Biochemist: The target is a group I intron-associated PD-(D/E)XK endonuclease from Caldifermentibacillus hisashii, possibly a single domain of it: MANEAITKGRHAELIAITALLANGWTVMEPTAPDVYDLGITRPGSTEFRRVQVKMARLRHKDGTDWVVVNGTRNNGEYYGTDEIDYFIGVHDGVAYMFKNRGLSEYWCKPSELDERWTRLDASITNLSEAI

The starting nanobody, numbered sequentially along its chain, is: QVQLAETGGGLVQPGGARTLSCAASESIFRFRLVGWYRQAPGKPRELVAEITSSDRTFYGDSLKGRFTISRDNAANTVNLQMNNLAPEDTALYYCNAIIKADDEIYSYWGQGTQVTVSS

A model of the two together, with the target as the first chain:
């Protein structure tokens, strides 16, 4: 059996890639491991954006459920805003994109995900209109 | 380019109150999200409060209901009312605005305003 944590991490990355493609992004992966999981750009743009993909966790606190994305590396160090432009948090198979603001954690109520973060619709039909 | 300017910082006595204001070079109604963040020396930056374009608010866990974020449409500012201040609230307070434009998400920071709660 493959390492479960590695498999879940890669599964989350593939969800993010699929959602990004459906939303008209060009998606790149570094050949060797780097600080970012994905590089993205829009067609016709020279601007390169660096993305870190995280599996979101569900935490219960003070009688309320929260979706939580960790903004730190495995060693506890923060991702600098000069290193990572966006996080993509994957929750229940859905990719949500938001700006890296240099926080250790990002907390959002499930009912407010679409308002506070950007939901990436994975429908392929959006891709045909973007091209 | 969006420019943000924070005002209202300074020295305050414990138990005191203070209002911080974030003035923007563009209409605050164009912002998807505006937030106040703080950072004390040697500590990570933390969320204080955020307000969405639909006036939903979110507060950092450590604030215990002492802080309120609001829009002031007439002044074109996003304000942070801070009550019952304590030495642990001493920090540099930053305003941040998020805009979604051209299918991109942009983030703009102010320079920050220092709040110091005396011992």
């Amino acid at each position: 059996m493959a390492n479960e944590a590695i498999t879940k991490g890669r599964h989350a990355e593939l969800i993010a890639i699929t959602a990004l493609l459906a939303n008209g992004w060009t998606v790149m992966e570094p050949t060797a491991p780097d600080v970012y999981d994905l590089g993205i750009t829009r067609p016709g743009s020279t601007e390169f954006r660096r993305v870190q993909v995280k599996m979101a966790r569900l935490r219960h606190k003070d009688g309320t459920d929260w979706v939580v994305v960790n903004g730190t590396r495995n060693n506890g160090e923060y991702y600098g805003t000069d290193e990572i432009d966006y996080f993509i948090g994957v929750h229940d198979g859905v990719a949500y994109m938001f700006k890296n603001r240099g926080l250790s954690e990002y907390w959002c109520k499930p009912s407010e995900l679409d308002e506070r973060w950007t939901r990436l619709d994975a429908s392929i039909t959006n891709l045909s209109e973007a091209i | 380019q969006v420019q943000l300017a924070e005002t209202g910082g300074g020295l305050v006595q414990p138990g005191g109150a203070r209002t911080l204001s974030c003035a923007a070079s563009e209409s605050i109604f164009r912002f998807r999200l505006v937030g106040w963040y703080r950072q004390a020396p040697g500590k990570p930056r933390e969320l204080v409060a955020e307000i969405t374009s639909s006036d939903r608010t979110f507060y950092g866990d450590s604030l215990k209901g002492r802080f309120t974020i609001s829009r002031d449409n007439a002044a074109n500012t996003v304000n942070l009312q801070m009550n019952n201040l304590a030495p642990e609230d001493t920090a540099l307070y930053y305003c941040n605005a998020i805009i979604k434009a051209d299918d991109e998400i942009y983030s703009y920071w102010g320079q920050g305003t220092q709040v110091t709660v005396s011992s």

Structural biologist: Every structure and outcome here is a prediction, with no measurement behind it.

Biochemist: Can I order the nanobody with R56K without worrying about losing binding?

Structural biologist: Yes, predicted binding improves greatly. In CDR2, R56 forms salt bridges with the target's helical E112 and E115. Lysine keeps the E115 bridge and rests against E112. The positive charge still suits this acidic patch, but the contacts don't explain so large a gain. This becomes the template, our best design so far.

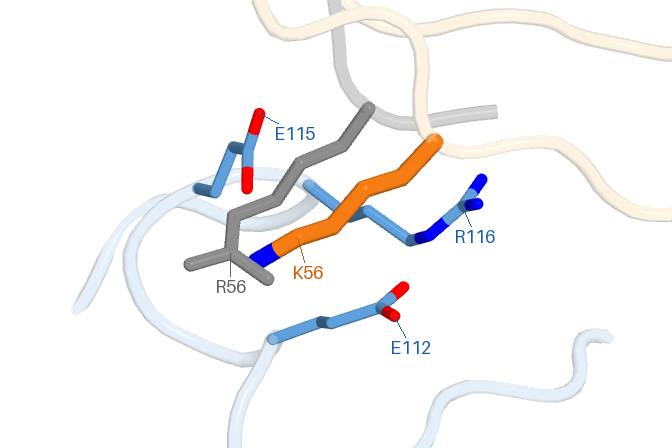
R56K near target E112, E115 and R116, with the old side chain gray, the new one orange and target residues blue. Each close-up shows one of several predicted models, with close polar atoms joined by dashes; the text counts only contacts that most of the models share.

Biochemist: Is the S53R variant predicted to bind less well than the template?

Structural biologist: No, better binding is predicted. Serine and arginine at this CDR2 position both just graze the target's E115, but the binder's neighboring S54 gains a backbone hydrogen bond to that glutamate. The loop may sit better, or benefit from extra positive charge nearby. S53R is carried forward.

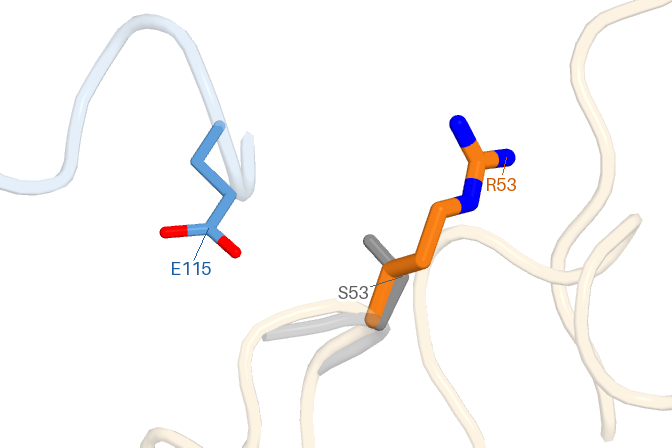
S53R beside target E115.

Biochemist: Does I98E favor binding or disfavor it?

Structural biologist: It strongly disfavors it in the prediction. CDR3's I98 lies against the target's K99 and R101, whereas glutamate hardly reaches either and forms no salt bridge with them. Contacts shift elsewhere too, with binder I105 leaving target M97. Perhaps the carboxylate is partly buried without a partner. The template stays.

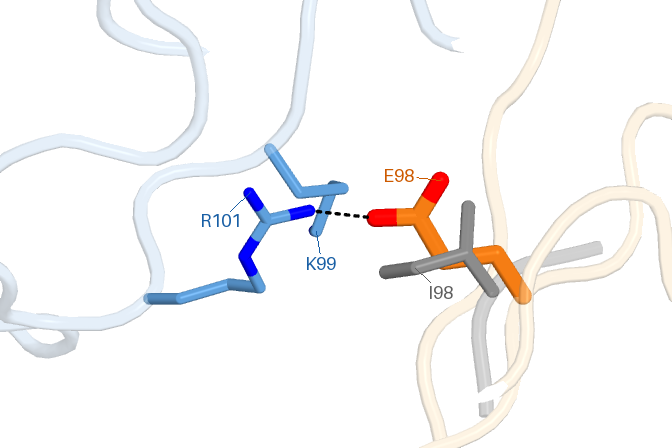
I98E with target K99 and R101.

Biochemist: Say we engineer S54K into the binder. Gain, loss or no real change?

Structural biologist: A large predicted loss. S54 in CDR2 hydrogen-bonds to the target's E115 through its side chain and backbone. Lysine merely leans on E115, with no salt bridge. Losing that hydrogen bonding probably matters, and we keep serine.

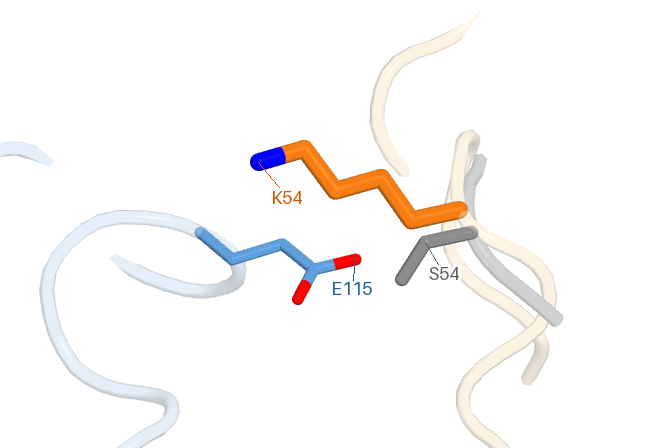
S54K next to target E115.

Biochemist: What is your best estimate for D102G/E104R/S107D in the next round?

Structural biologist: Much weaker binding is predicted, and the variant can't be placed reliably on the target. All three positions are in CDR3. In the template, D102 has no consistent partner, E104 lies against target W25 and pairs with R49, and S107 touches K99. An arginine facing R49 could be repelled, but no single mutation can be blamed. None is kept.

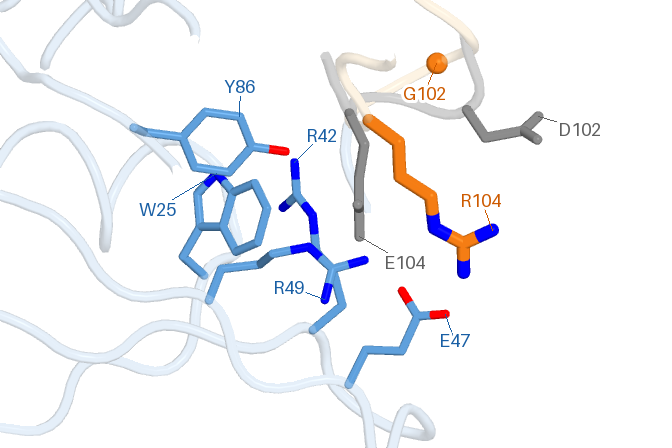
E104R and D102G with target W25, R42, E47, R49 and Y86.

Biochemist: Can I order L33A without risking binding?

Structural biologist: No, predicted binding drops sharply. L33 in CDR1 only brushes the target's R101 and R116, and alanine has no lasting contact. Meanwhile, binder K56 and D103 lose backbone hydrogen bonds to target R116 and R42, and I98 leaves K99. I infer that leucine supports the surrounding loops, so it stays.

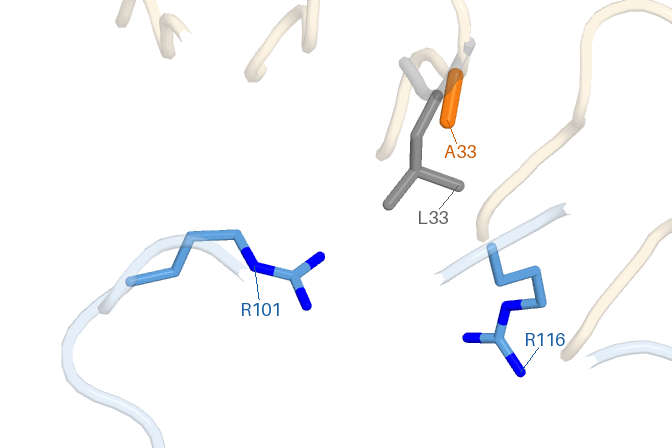
L33A with target R101 and R116.

Biochemist: Would D55S be expected to bind less well than the template?

Structural biologist: No, comparable binding is expected. Neither aspartate nor serine at this CDR2 position has a stable contact with the target, which probably explains why removing the charge matters little. The template keeps D55.

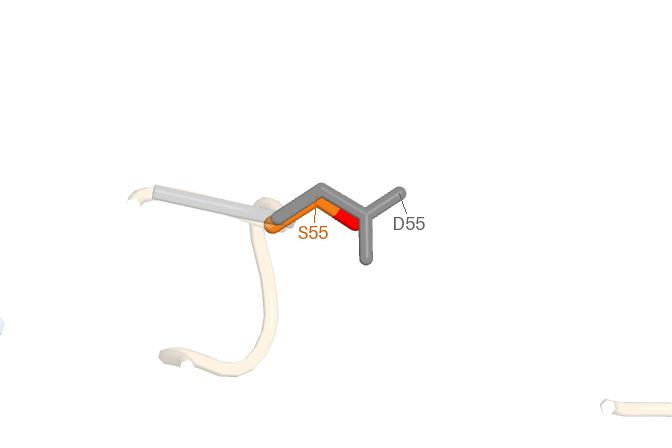
D55S, with no target residue close enough to be drawn.

Biochemist: Does S54K/D103A/S107D favor binding or disfavor it?

Structural biologist: Neither, the prediction suggests. This time the binder's K54 retains the backbone hydrogen bond to target E115. In CDR3, A103 trades a backbone hydrogen bond to target R42 for packing, and D107 adds a salt bridge to K99. Since S54K alone fares badly, the other mutations seem to compensate, though I can't separate them. The template is unchanged.

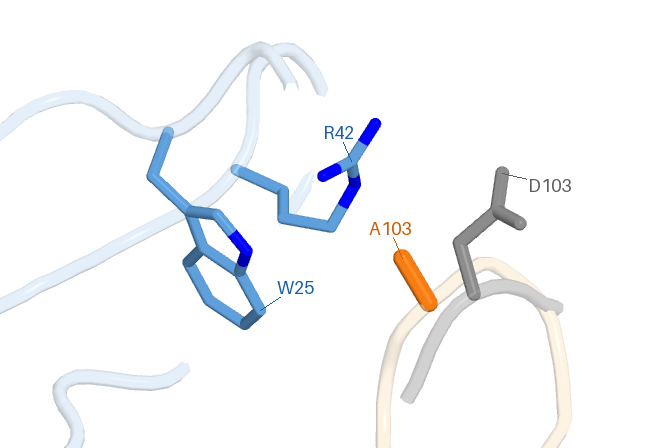
D103A with target W25 and R42.

Biochemist: Say we put in R32Y. Gain, loss or no real change?

Structural biologist: A large loss is predicted. CDR1's R32 hydrogen-bonds to the target's T118, while tyrosine bonds to the backbone of D114 and E115 instead. Binder S54 loses its backbone bond to E115, and T52 comes off R116. The ring may disturb CDR2's seating on this helix. We keep arginine.

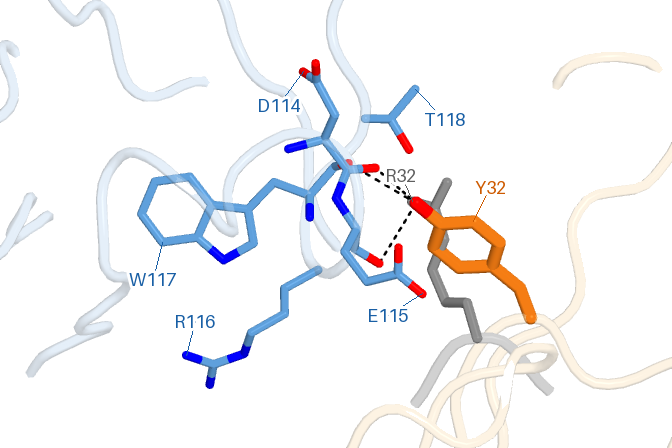
R32Y with target D114, E115, R116, W117 and T118.

Biochemist: By your best estimate, does F58I/D103A/S107D strengthen, weaken or preserve binding?

Structural biologist: It strengthens it, by this estimate. In CDR2, F58 contacts the target's W66 and W107, while isoleucine keeps a hydrophobic contact with W66 and lies against R116. Binder A103 again rests on target R42, and D107 pairs with K99. Binder E104 also gains a hydrogen bond to Y86, although I98 leaves K99. The credit belongs to the set, and all three enter the template.

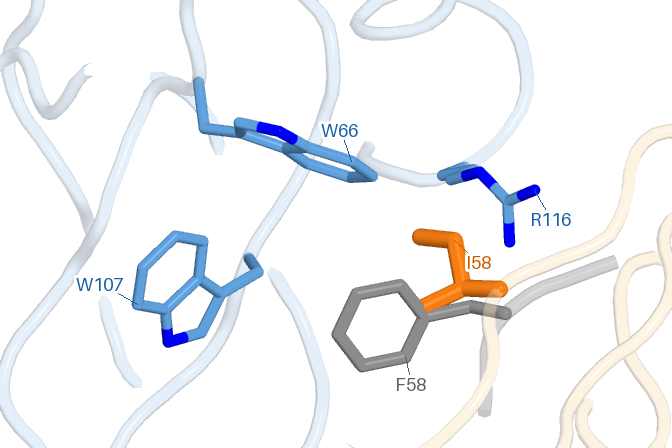
F58I with target W66, W107 and R116.

Biochemist: Is Y106F safe to order without losing binding?

Structural biologist: Yes, predicted binding holds steady. Either ring at this CDR3 position only skims the target's R49 and K99, so the hydroxyl appears dispensable. Binder E104 loses its hydrogen bond to target Y86 at no evident cost. Tyrosine stays.

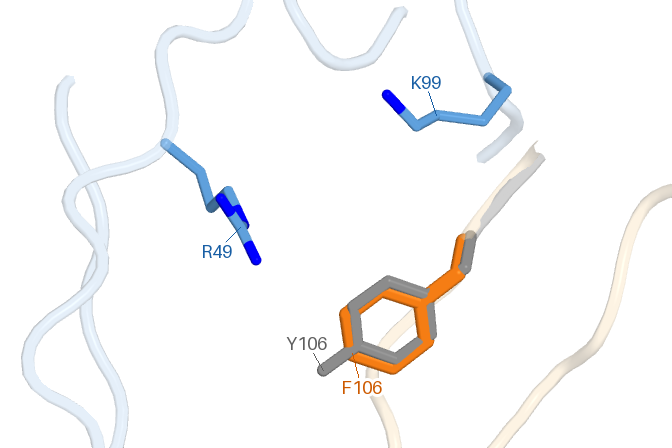
Y106F with target R49 and K99.

Biochemist: Is weaker binding predicted for E50W/N96Y/K100N?

Structural biologist: Yes, far weaker binding is predicted, and no trustworthy pose emerges. In the template, CDR2's E50 forms salt bridges with the target's R101 and R116, while CDR3's N96 and K100 touch R101 and T118, respectively. Removing the acid and crowding this area with aromatic rings could be responsible, but the effects aren't separable. The set is dropped.

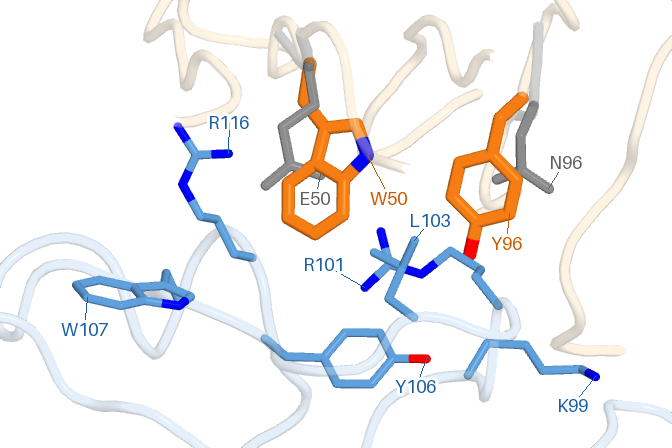
E50W and N96Y laid onto the earlier design's pose, with target K99, R101, L103, Y106, W107 and R116.

Biochemist: Does E104Q favor binding or disfavor it?

Structural biologist: Neither, as modeled. Glutamine preserves the packing on target W25 and R42, replaces the R49 salt bridge with a hydrogen bond, and lets go of Y86. Binder Y106 gains a hydrogen bond to target E47. A neutral polar group of similar shape apparently suffices, but the template retains E104.

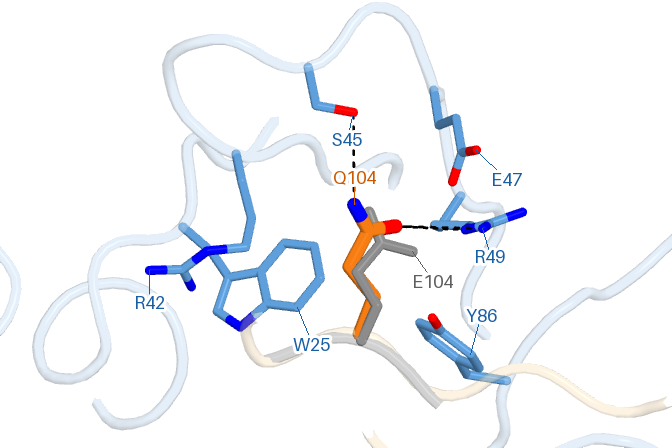
E104Q with target W25, R42, S45, E47, R49 and Y86.

Biochemist: Say we engineer K100V/A101V/E104F into CDR3. Gain, loss or no real change?

Structural biologist: A large predicted loss. V100 keeps little of lysine's contact with target T118, and position 101 has no regular partner before or after. F104 lies against target G24, W25, R42 and P43, giving up the polar links to R49 and Y86. The whole binder shifts, pulling framework Y37 off target R101 and L103, and P44 off Y78. That may be the cost, though I can't assign it to one mutation. The template stands.

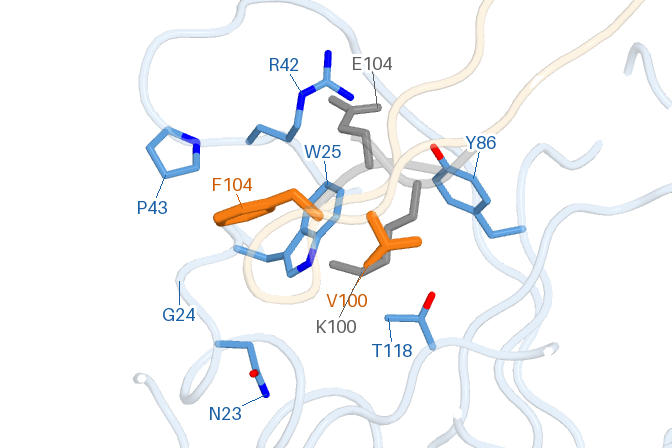
E104F and K100V with target N23, G24, W25, R42, P43, Y86 and T118.

Biochemist: What is your best estimate of how K100Q affects binding?

Structural biologist: It preserves it, by this estimate. Glutamine lies against the target's T118 as lysine does and adds a hydrogen bond, while binder I98 loses its packing on target R101. Positive charge seems unnecessary here, but without a gain K100 stays.

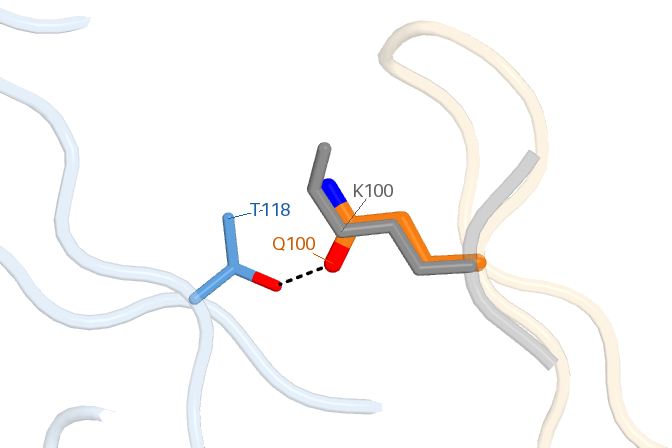
K100Q beside target T118.

Biochemist: Can I order I98Q without worrying about binding?

Structural biologist: Yes, binding is predicted to hold. Isoleucine rests on the target's R101, whereas glutamine only grazes K99 and R101. Elsewhere, binder D102 gains a salt bridge to target R42, and I105 again leaves M97. Weaker packing is tolerated, so glutamate's earlier penalty may reflect its charge, although the templates differ. We keep I98.

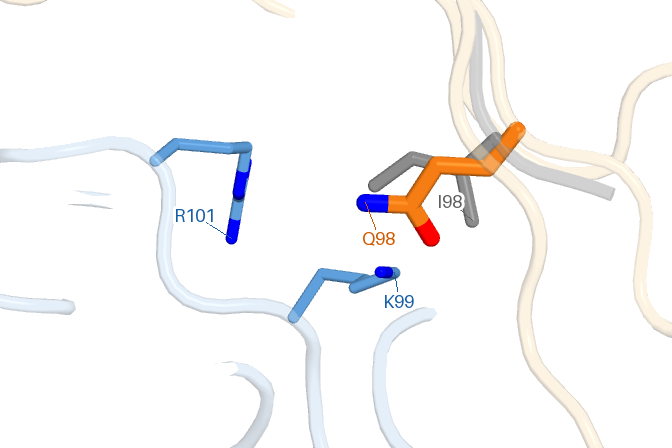
I98Q with target K99 and R101.

Biochemist: Which design comes out best overall?

Structural biologist: The one carrying S53R/R56K/F58I/D103A/S107D, with a confidently modeled interface and far better predicted binding than the start: QVQLAETGGGLVQPGGARTLSCAASESIFRFRLVGWYRQAPGKPRELVAEITRSDKTIYGDSLKGRFTISRDNAANTVNLQMNNLAPEDTALYYCNAIIKADAEIYDYWGQGTQVTVSS

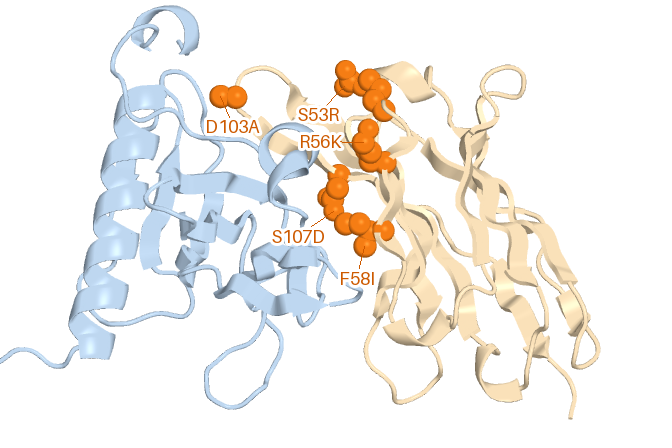
The final complex, with the target pale blue, the binder pale orange and side chains that differ from the start as orange spheres.

Biochemist: So what does this target want from a binder?

Structural biologist: Around the target's E112, E115 and R116, the predictions favor a CDR2 with small hydroxyl side chains at 52 and 54, arginine at 53 and lysine at 56. Binder E50 supplies an acid for target R101 and R116, and hydrophobic I58 meets W66. In CDR1, they favor R32 reaching target T118, with L33 as likely support.

In CDR3, they favor glutamate or glutamine at 104, facing target R49, and the combination of A103 against R42 and D107 paired with K99. Binder I105 contacts target Y86, M97 and F98, while framework Y37, P44, R45, L47 and W109 cover target Y78, R101 and L103, and D61 pairs with K61. Those binder residues are never varied, so their importance is inferred from contacts. D55S, Y106F, K100Q and I98Q are each tolerated.

The predictions argue against glutamate at 98, tyrosine at 32, alanine at 33 and lysine at 54 on its own. They also disfavor the combinations that put arginine or phenylalanine at 104, or aromatic rings at 50 and 96. An opposite charge nearby is no guarantee of a salt bridge, and the favored designs pair charges while keeping the loops seated.